# Mutating an antibody Fv against a DUF7734 domain-containing protein

The target is a DUF7734 domain-containing protein from *Synechococcus elongatus*.

Target sequence: MTLPIHQLEQYSLRHRDWVLRVLAEDQGKAVELLVFRGFSSSLTQPTDFDPDVPVLPASATIQSVQRFRSPYNAEQPLAPPQTWADFAAALEAE

Starting heavy (HC) and light (LC) chains, each numbered sequentially: VH: EVQLVESGGGLVQPGGSLRLSCAASGFTLSSYDTHWVRKAPGKGLEWVARIESDNGDTRYADSVKGRFTISADTSKNTAYLQMNSLRAEDTAVYYCSREFAVNSKLKEYWGQGTLVTVSS VL: DIQMTQSPSSLSASVGDRVTITCRASQDIIIFLAWYQEKPGKAPKLLIYSAHTLPSGVPSRFSGSRSGTDFTLTISSLQPEDFATYYCQQTDDDPYTFGQGTKVEIK

A model of the two together, with the target as the first chain:
Amino acid sequence: MTLPIHQLEQYSLRHRDWVLRVLAEDQGKAVELLVFRGFSSSLTQPTDFDPDVPVLPASATIQSVQRFRSPYNAEQPLAPPQTWADFAAALEAE
Amino acid sequence: EVQLVESGGGLVQPGGSLRLSCAASGFTLSSYDTHWVRKAPGKGLEWVARIESDNGDTRYADSVKGRFTISADTSKNTAYLQMNSLRAEDTAVYYCSREFAVNSKLKEYWGQGTLVTVSS
Amino acid sequence: DIQMTQSPSSLSASVGDRVTITCRASQDIIIFLAWYQEKPGKAPKLLIYSAHTLPSGVPSRFSGSRSGTDFTLTISSLQPEDFATYYCQQTDDDPYTFGQGTKVEIK
Repeated sequence: MTLPIHQLEQYSLRHRDWVLRVLAEDQGKAVELLVFRGFSSSLTQPTDFDPDVPVLPASATIQSVQRFRSPYNAEQPLAPPQTWADFAAALEAE
Repeated sequence: EVQLVESGGGLVQPGGSLRLSCAASGFTLSSYDTHWVRKAPGKGLEWVARIESDNGDTRYADSVKGRFTISADTSKNTAYLQMNSLRAEDTAVYYCSREFAVNSKLKEYWGQGTLVTVSS
Repeated sequence: DIQMTQSPSSLSASVGDRVTITCRASQDIIIFLAWYQEKPGKAPKLLIYSAHTLPSGVPSRFSGSRSGTDFTLTISSLQPEDFATYYCQQTDDDPYTFGQGTKVEIK
């Protein structure tokens, strides 16, 4: 089973002009990611992450995903934030 | 193991043409971008072009637009840079590079570079 | 086009020194900035991407930071192999422009 973050990366490759803003929680800590062109980058975690481990581990919970057009502008989303469950269902409908 | 090997550089007169190749091994080009970057003598790095190997979309620096064409042949796992109407300012070492995701993180692979000299 | 203004153009430093190089983007690029190391006769090497993320195999003495449109590469304790030219590159929008480079020289 593919991790949710990897599914979002594949989606971003199919929609290369979109940036996905992901809000997640990992062991009580808030994590904010941007997923763009197949790669995930943390907005909330500095460079002290081990470069060989996933940006978002399987233990983390995705709280919301929101789509933006590139170049990223936080004030101009393409749609409201969705839960992972709602976003995943929308991926299957495409 | 991923490797990228550039070839096709050489000496050419202004107005001439060359075709550079970037042969990839150890991975397919079909999902990620391939880039060409050049370094001219006495100058810094300049991004030249990219291709999205899966859908064929291409982008170019203004300095080469209309003269250079990036393409890919997935059956040969090779990207190309067709350079036409060459000018002295195109003299540079040309590198290809390829992006790849590892654990959600960017990994880049680069070739060794191939020298293009445009001189009368 | 997004312009990247890199400074200084060169600096001299000794082994063990802390080195700081800066880039400023002409518009907001969020975290979509990379740092490269270039040595004569070698392909560029990616040191940092997304402003502050180290790829596998890059020594932890390298770090990146962002404040708005200002980006900093820091080498916490300069080593002999770090004498090179460093470039920033924005990867937010085409064309993916580089800074002009910073040459780090011994002494």

All structures and outcomes here are computed predictions, untested by experiment.

## 1. HC 29, LC 49 and LC 53

Once HC Leu29 to Tyr, LC Tyr49 to His and LC Thr53 to Asn are made, the binder is predicted to grip more tightly than the starting design. In CDR-L2, Thr53 only grazes target Thr47, whereas Asn53 hydrogen-bonds to Ser41, Thr47 and the Thr47 backbone. Framework His49 brushes target Phe39 and Ser41, and HC 29 makes no lasting contact either way. The amide plausibly suits this polar patch, though its share is not isolated. This mutant becomes the incumbent.

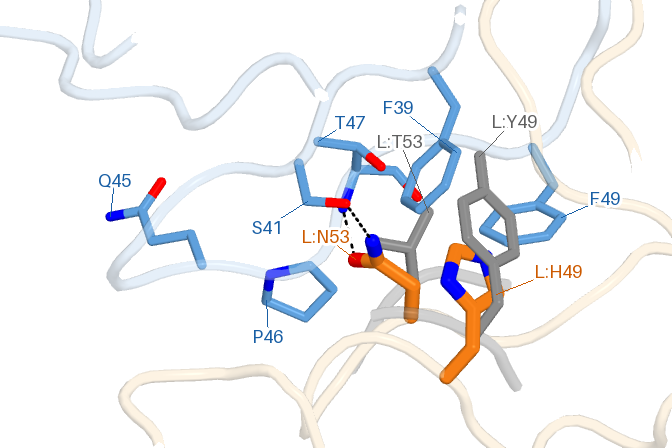
LC Thr53 to Asn and Tyr49 to His (old side chains gray, new orange) beside target Phe39, Ser41 and Thr47 (blue). The close-ups each come from a single predicted structure, whose polar contacts are dashed; the description keeps to bonds found in a majority of the models.

## 2. LC 53

With LC Asn53 to Tyr, the modelled binder appears to bind less tightly. The ring rests against target Thr47 but loses the hydrogen bonds to it and Ser41, suggesting that a compact polar group matters more here than bulk. Asn53 stays.

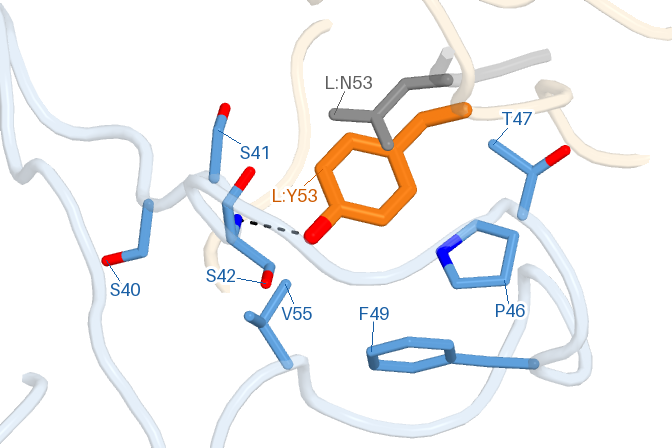
LC Asn53 to Tyr near target Ser41 and Thr47.

## 3. LC 31 and LC 54

If LC Ile31 to Pro and LC Leu54 to Ser are made, predicted binding is far poorer. In CDR-L1, Pro31 keeps isoleucine's contacts with target Leu34 and Leu43 but loses Ser41, as does LC Asn53. Ser54 adds a backbone hydrogen bond to target Thr47 and closer contact with Phe49. Proline may distort the loop, but neither mutation is tested alone, and both are dropped.

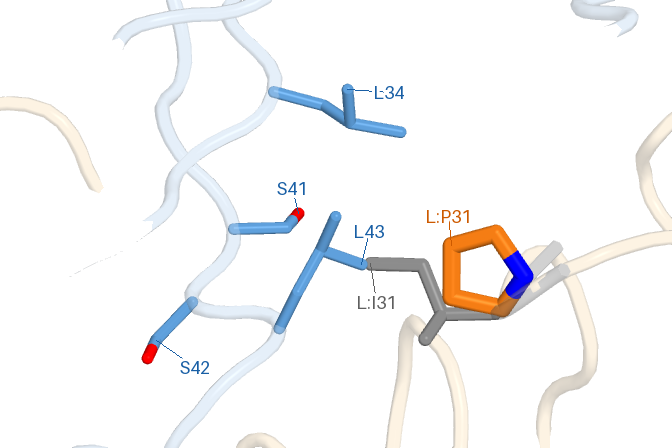
LC Ile31 to Pro with target Leu34, Ser41 and Leu43.

## 4. LC 49 and LC 50

The variant carrying LC His49 to Phe and LC Ser50 to Asn is a weaker predicted binder than the incumbent. Phe49 lies against target Phe39 and Phe49, improving on histidine's glancing contact, while Asn50 retains the hydrogen bond to target Ser41. The contacts do not explain the loss, and the pair is discarded.

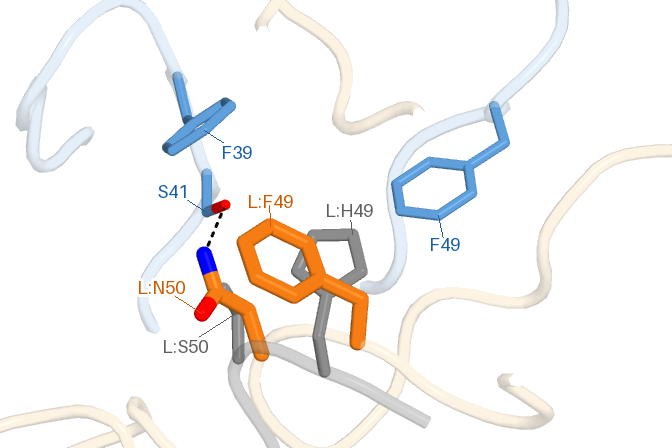
LC Ser50 to Asn and His49 to Phe beside target Phe39, Ser41 and Phe49.

## 5. LC 55

LC Pro55 to Ile neither helps nor hurts computed binding appreciably. Both side chains merely skim target Phe49, so this CDR-L2 position seems peripheral. Pro55 is retained.

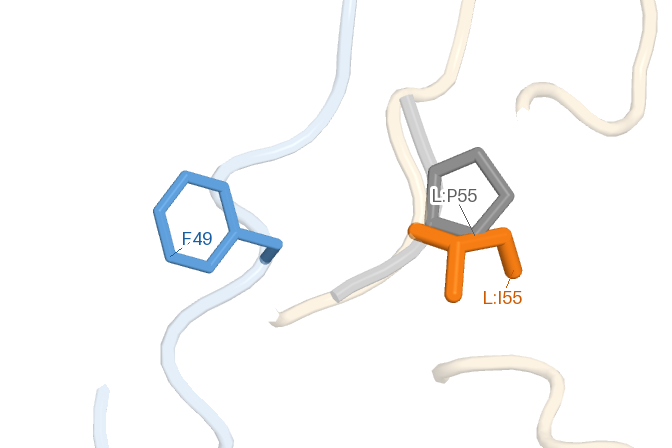
LC Pro55 to Ile near target Phe49.

## 6. HC 102 and HC 103

For HC Val102 to Glu with HC Asn103 to Gly, the prediction is better binding. These CDR-H3 residues hardly engage the target: Glu102 gains a faint contact with Pro51, and Gly103 keeps one. Elsewhere, LC His49 settles against target Phe39. Glycine might ease the loop's conformation, but the contacts offer no clear cause. Both mutations enter the incumbent.

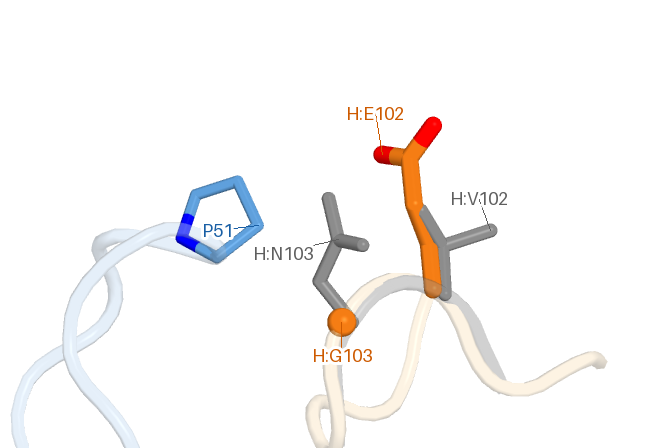
HC Asn103 to Gly and Val102 to Glu near target Pro51.

## 7. HC 52, LC 54 and LC 92

Once HC Glu52 to Met, LC Leu54 to Ser and LC Asp92 to Ser are made, the expected grip is about as tight as the incumbent's. In CDR-H2, Met52 trades salt bridges with target Arg16 and Arg37 for packing against Arg16 and Asp17. Ser92 loses a hydrogen bond to the target Tyr72 backbone, and position 54 still only brushes target Phe49. The lost bonds may be dispensable or offset by new packing. None of the mutations is kept.

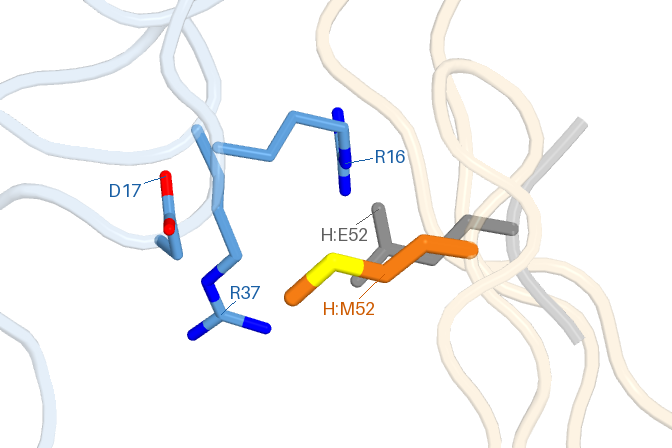
HC Glu52 to Met with target Arg16, Asp17 and Arg37.

## 8. HC 105

With HC Lys105 to Gln, binding appears less tight in the prediction. From CDR-H3, lysine hydrogen-bonds to the backbone of target Asp48, Asp50 and Val53 and leans on Val55; glutamine only rests against Phe49. A long, positively charged side chain probably suits the backbone carbonyls of this acidic loop. Lys105 stays.

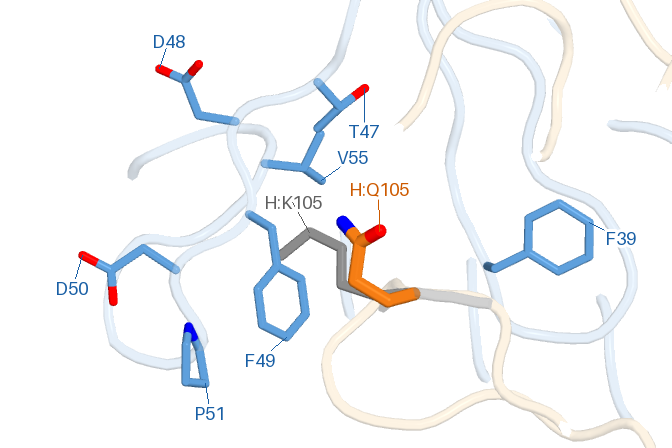
HC Lys105 to Gln beside target Asp48, Phe49, Asp50 and Val55.

## 9. HC 104, LC 32 and LC 53

If HC Ser104 to Arg, LC Phe32 to Thr and LC Asn53 to Leu are made, binding is expected to be much poorer. Arg104 keeps serine's hydrogen bond to target His6 but loses those to Glu9 and Ser40. Phe32 contacts target Val19, Leu34, Phe36 and Tyr72, whereas the smaller threonine reaches only Phe36. Leu53 exchanges its hydrogen bonds for contact with target Phe39. The pose also shifts, so blame cannot be apportioned. The incumbent stands.

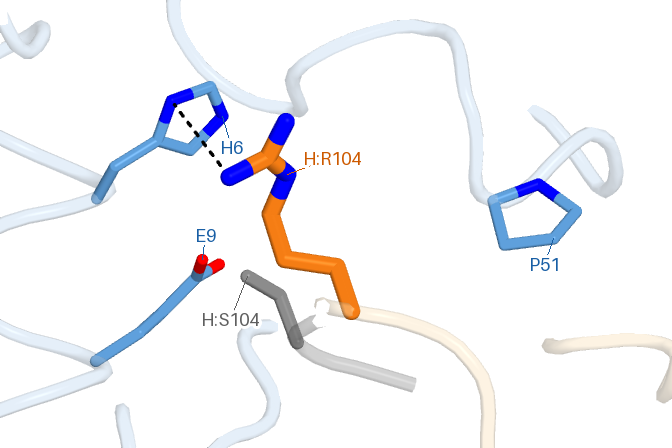
HC Ser104 to Arg near target His6 and Glu9, with the old binder laid onto the new pose.

## 10. LC 50, LC 52 and LC 53

The mutant combining LC Ser50 to Asn, LC His52 to Leu and LC Asn53 to Phe is a far weaker predicted binder. His52 hydrogen-bonds to the backbone of target Ser42, Leu43 and Gln45, while leucine simply touches Gln45. Phe53 rests on target Thr47 without hydrogen bonding, although Asn50 keeps the bond to Ser41. Nonpolar side chains presumably leave this stretch's polar groups unpartnered. All are discarded.

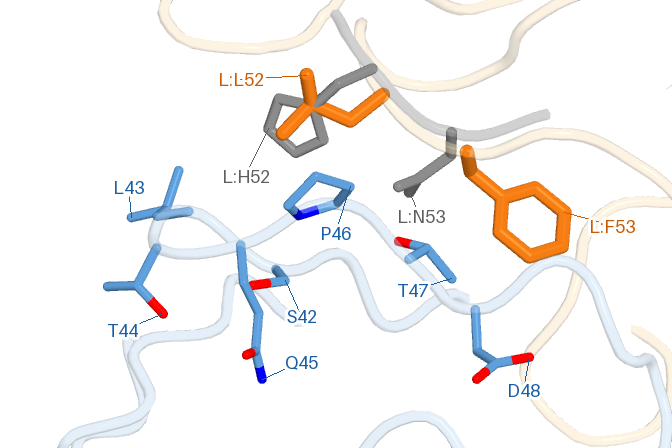
LC His52 to Leu and Asn53 to Phe along target Ser42 through Asp48.

## 11. HC 54 and LC 93

HC Asp54 to Glu, together with LC Asp93 to Leu, hurts modelled binding. Glu54 keeps the charge yet loses the salt bridge to target Arg16, only grazing Leu13. In CDR-L3, Leu93 contacts target Pro71 as aspartate does. The longer acid may be misplaced, though its effect is not isolated. Both aspartates remain.

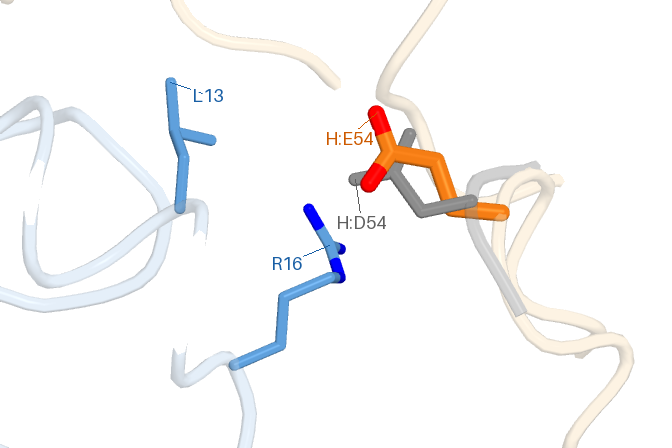
HC Asp54 to Glu near target Leu13 and Arg16.

## 12. LC 92

For LC Asp92 to Phe, the prediction is better binding. Phenylalanine gives up the hydrogen bond to the target Tyr72 backbone and nestles against Pro71 and Tyr72. Contact between rings apparently outweighs both this loss and that of HC Ser104's backbone bond to target Ser40. This mutant becomes the incumbent.

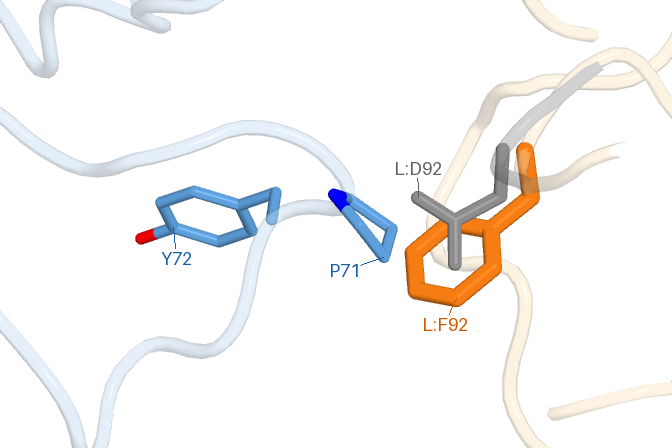
LC Asp92 to Phe beside target Pro71 and Tyr72.

## 13. HC 31 and LC 92

Once HC Ser31 to Asp and LC Phe92 to Asn are made, the binder is predicted to hold about as tightly as the incumbent. In CDR-H1, Asp31 swaps a hydrogen bond to target Arg16 for contact with Leu13, while HC Asp54 gains a salt bridge to Arg16. Asn92 both touches target Tyr72 and hydrogen-bonds to its backbone, so a ring may not be essential. Neither mutation is carried forward.

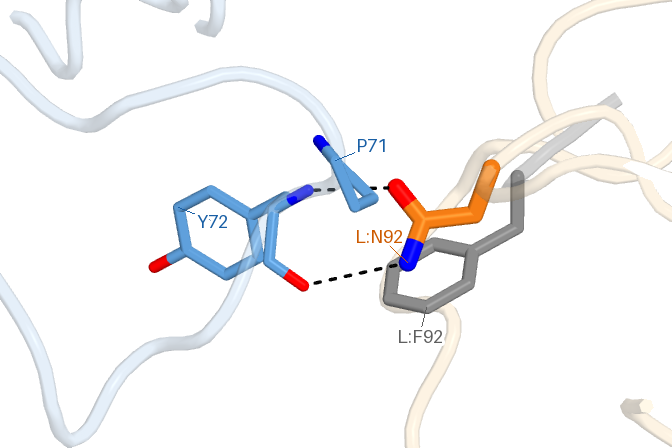
LC Phe92 to Asn beside target Pro71 and Tyr72.

## 14. HC 105 and LC 55

With HC Lys105 to Glu and LC Pro55 to Ile, the modelled binder appears to bind much less tightly. Glu105 loses the hydrogen bonds to the backbone of target Asp50 and Val53, and Ile55 has no persistent contact. Since Ile55 alone changes little in mutant 5, the likelier cause is a negative charge facing an acidic loop. Both are dropped.

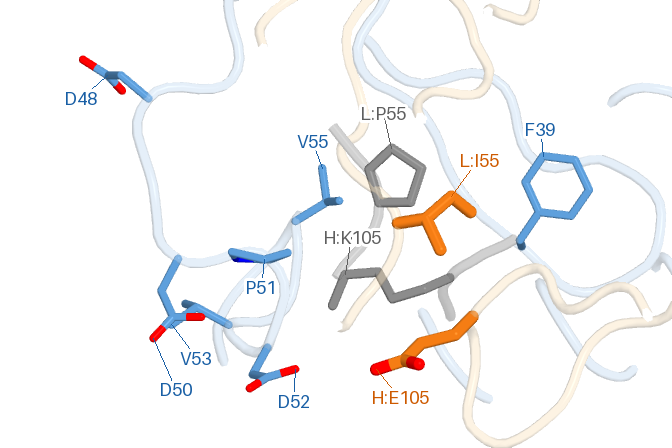
HC Lys105 to Glu and LC Pro55 to Ile with target Phe39, Asp50, Pro51 and Val53.

## 15. HC 101, HC 105 and LC 53

If HC Ala101 to Ser, HC Lys105 to Asn and LC Asn53 to Ser are made, predicted binding is far poorer. Ser101 preserves the contact with target Gly38, but Asn105 only touches Pro51 and Ser53 scarcely reaches Ser41. Both shorter side chains lose their hydrogen bonds, suggesting that polarity without reach is insufficient. The incumbent is unchanged.

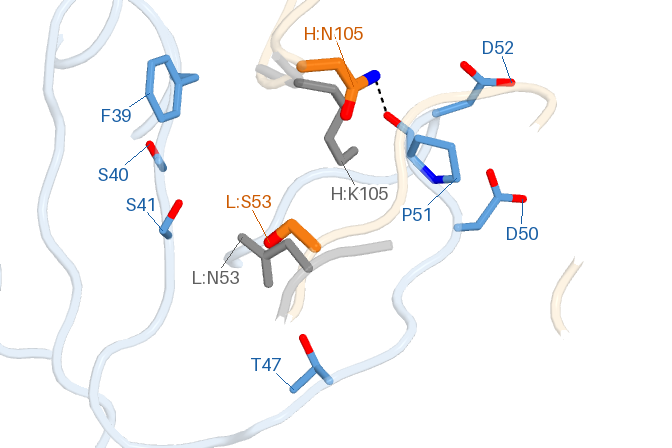
HC Lys105 to Asn and LC Asn53 to Ser near target Ser41, Thr47, Asp50 and Pro51.

## The resulting design

Mutant 12 is the best overall, with a confidently modelled interface and far better predicted binding than the start. It carries HC Tyr29, Glu102 and Gly103, and LC His49, Asn53 and Phe92.

Final sequences: VH: EVQLVESGGGLVQPGGSLRLSCAASGFTYSSYDTHWVRKAPGKGLEWVARIESDNGDTRYADSVKGRFTISADTSKNTAYLQMNSLRAEDTAVYYCSREFAEGSKLKEYWGQGTLVTVSS VL: DIQMTQSPSSLSASVGDRVTITCRASQDIIIFLAWYQEKPGKAPKLLIHSAHNLPSGVPSRFSGSRSGTDFTLTISSLQPEDFATYYCQQTFDDPYTFGQGTKVEIK

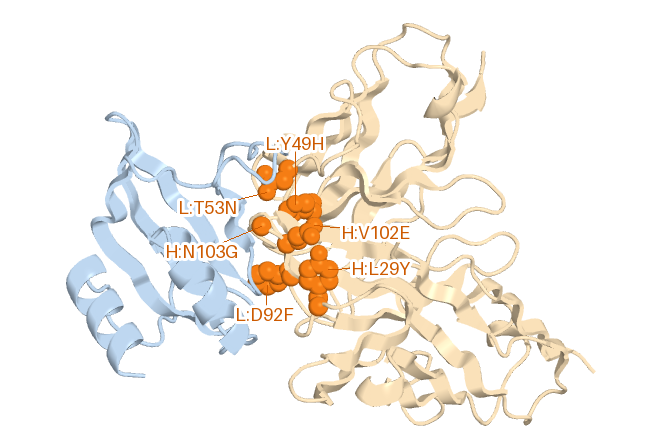
The final complex, with the target pale blue, the binder pale orange and mutated side chains as orange spheres.

## What this target asks of a binder

The predictions most clearly favor lysine at HC 105, facing the backbone of target Asp50 and Val53, and asparagine at LC 53, bridging target Ser41 and Thr47. Every replacement of either accompanies weaker predicted binding. They also favor phenylalanine over aspartate at LC 92, against target Pro71 and Tyr72, although asparagine may serve.

On evidence from combined mutations only, they favor LC Ile31 and Phe32 on the hydrophobic surface around target Leu34 and Phe36, LC His52 along the backbone from target Ser42 to Gln45, and a small polar HC Ser104 at target His6 and Glu9. Acidic HC residues meet target Arg16 and Arg37, though HC Glu52 seems replaceable. The changes to avoid are an acid or amide at HC 105, nonpolar or aromatic replacements at LC 53 and, less certainly, leucine at LC 52 or proline at LC 31.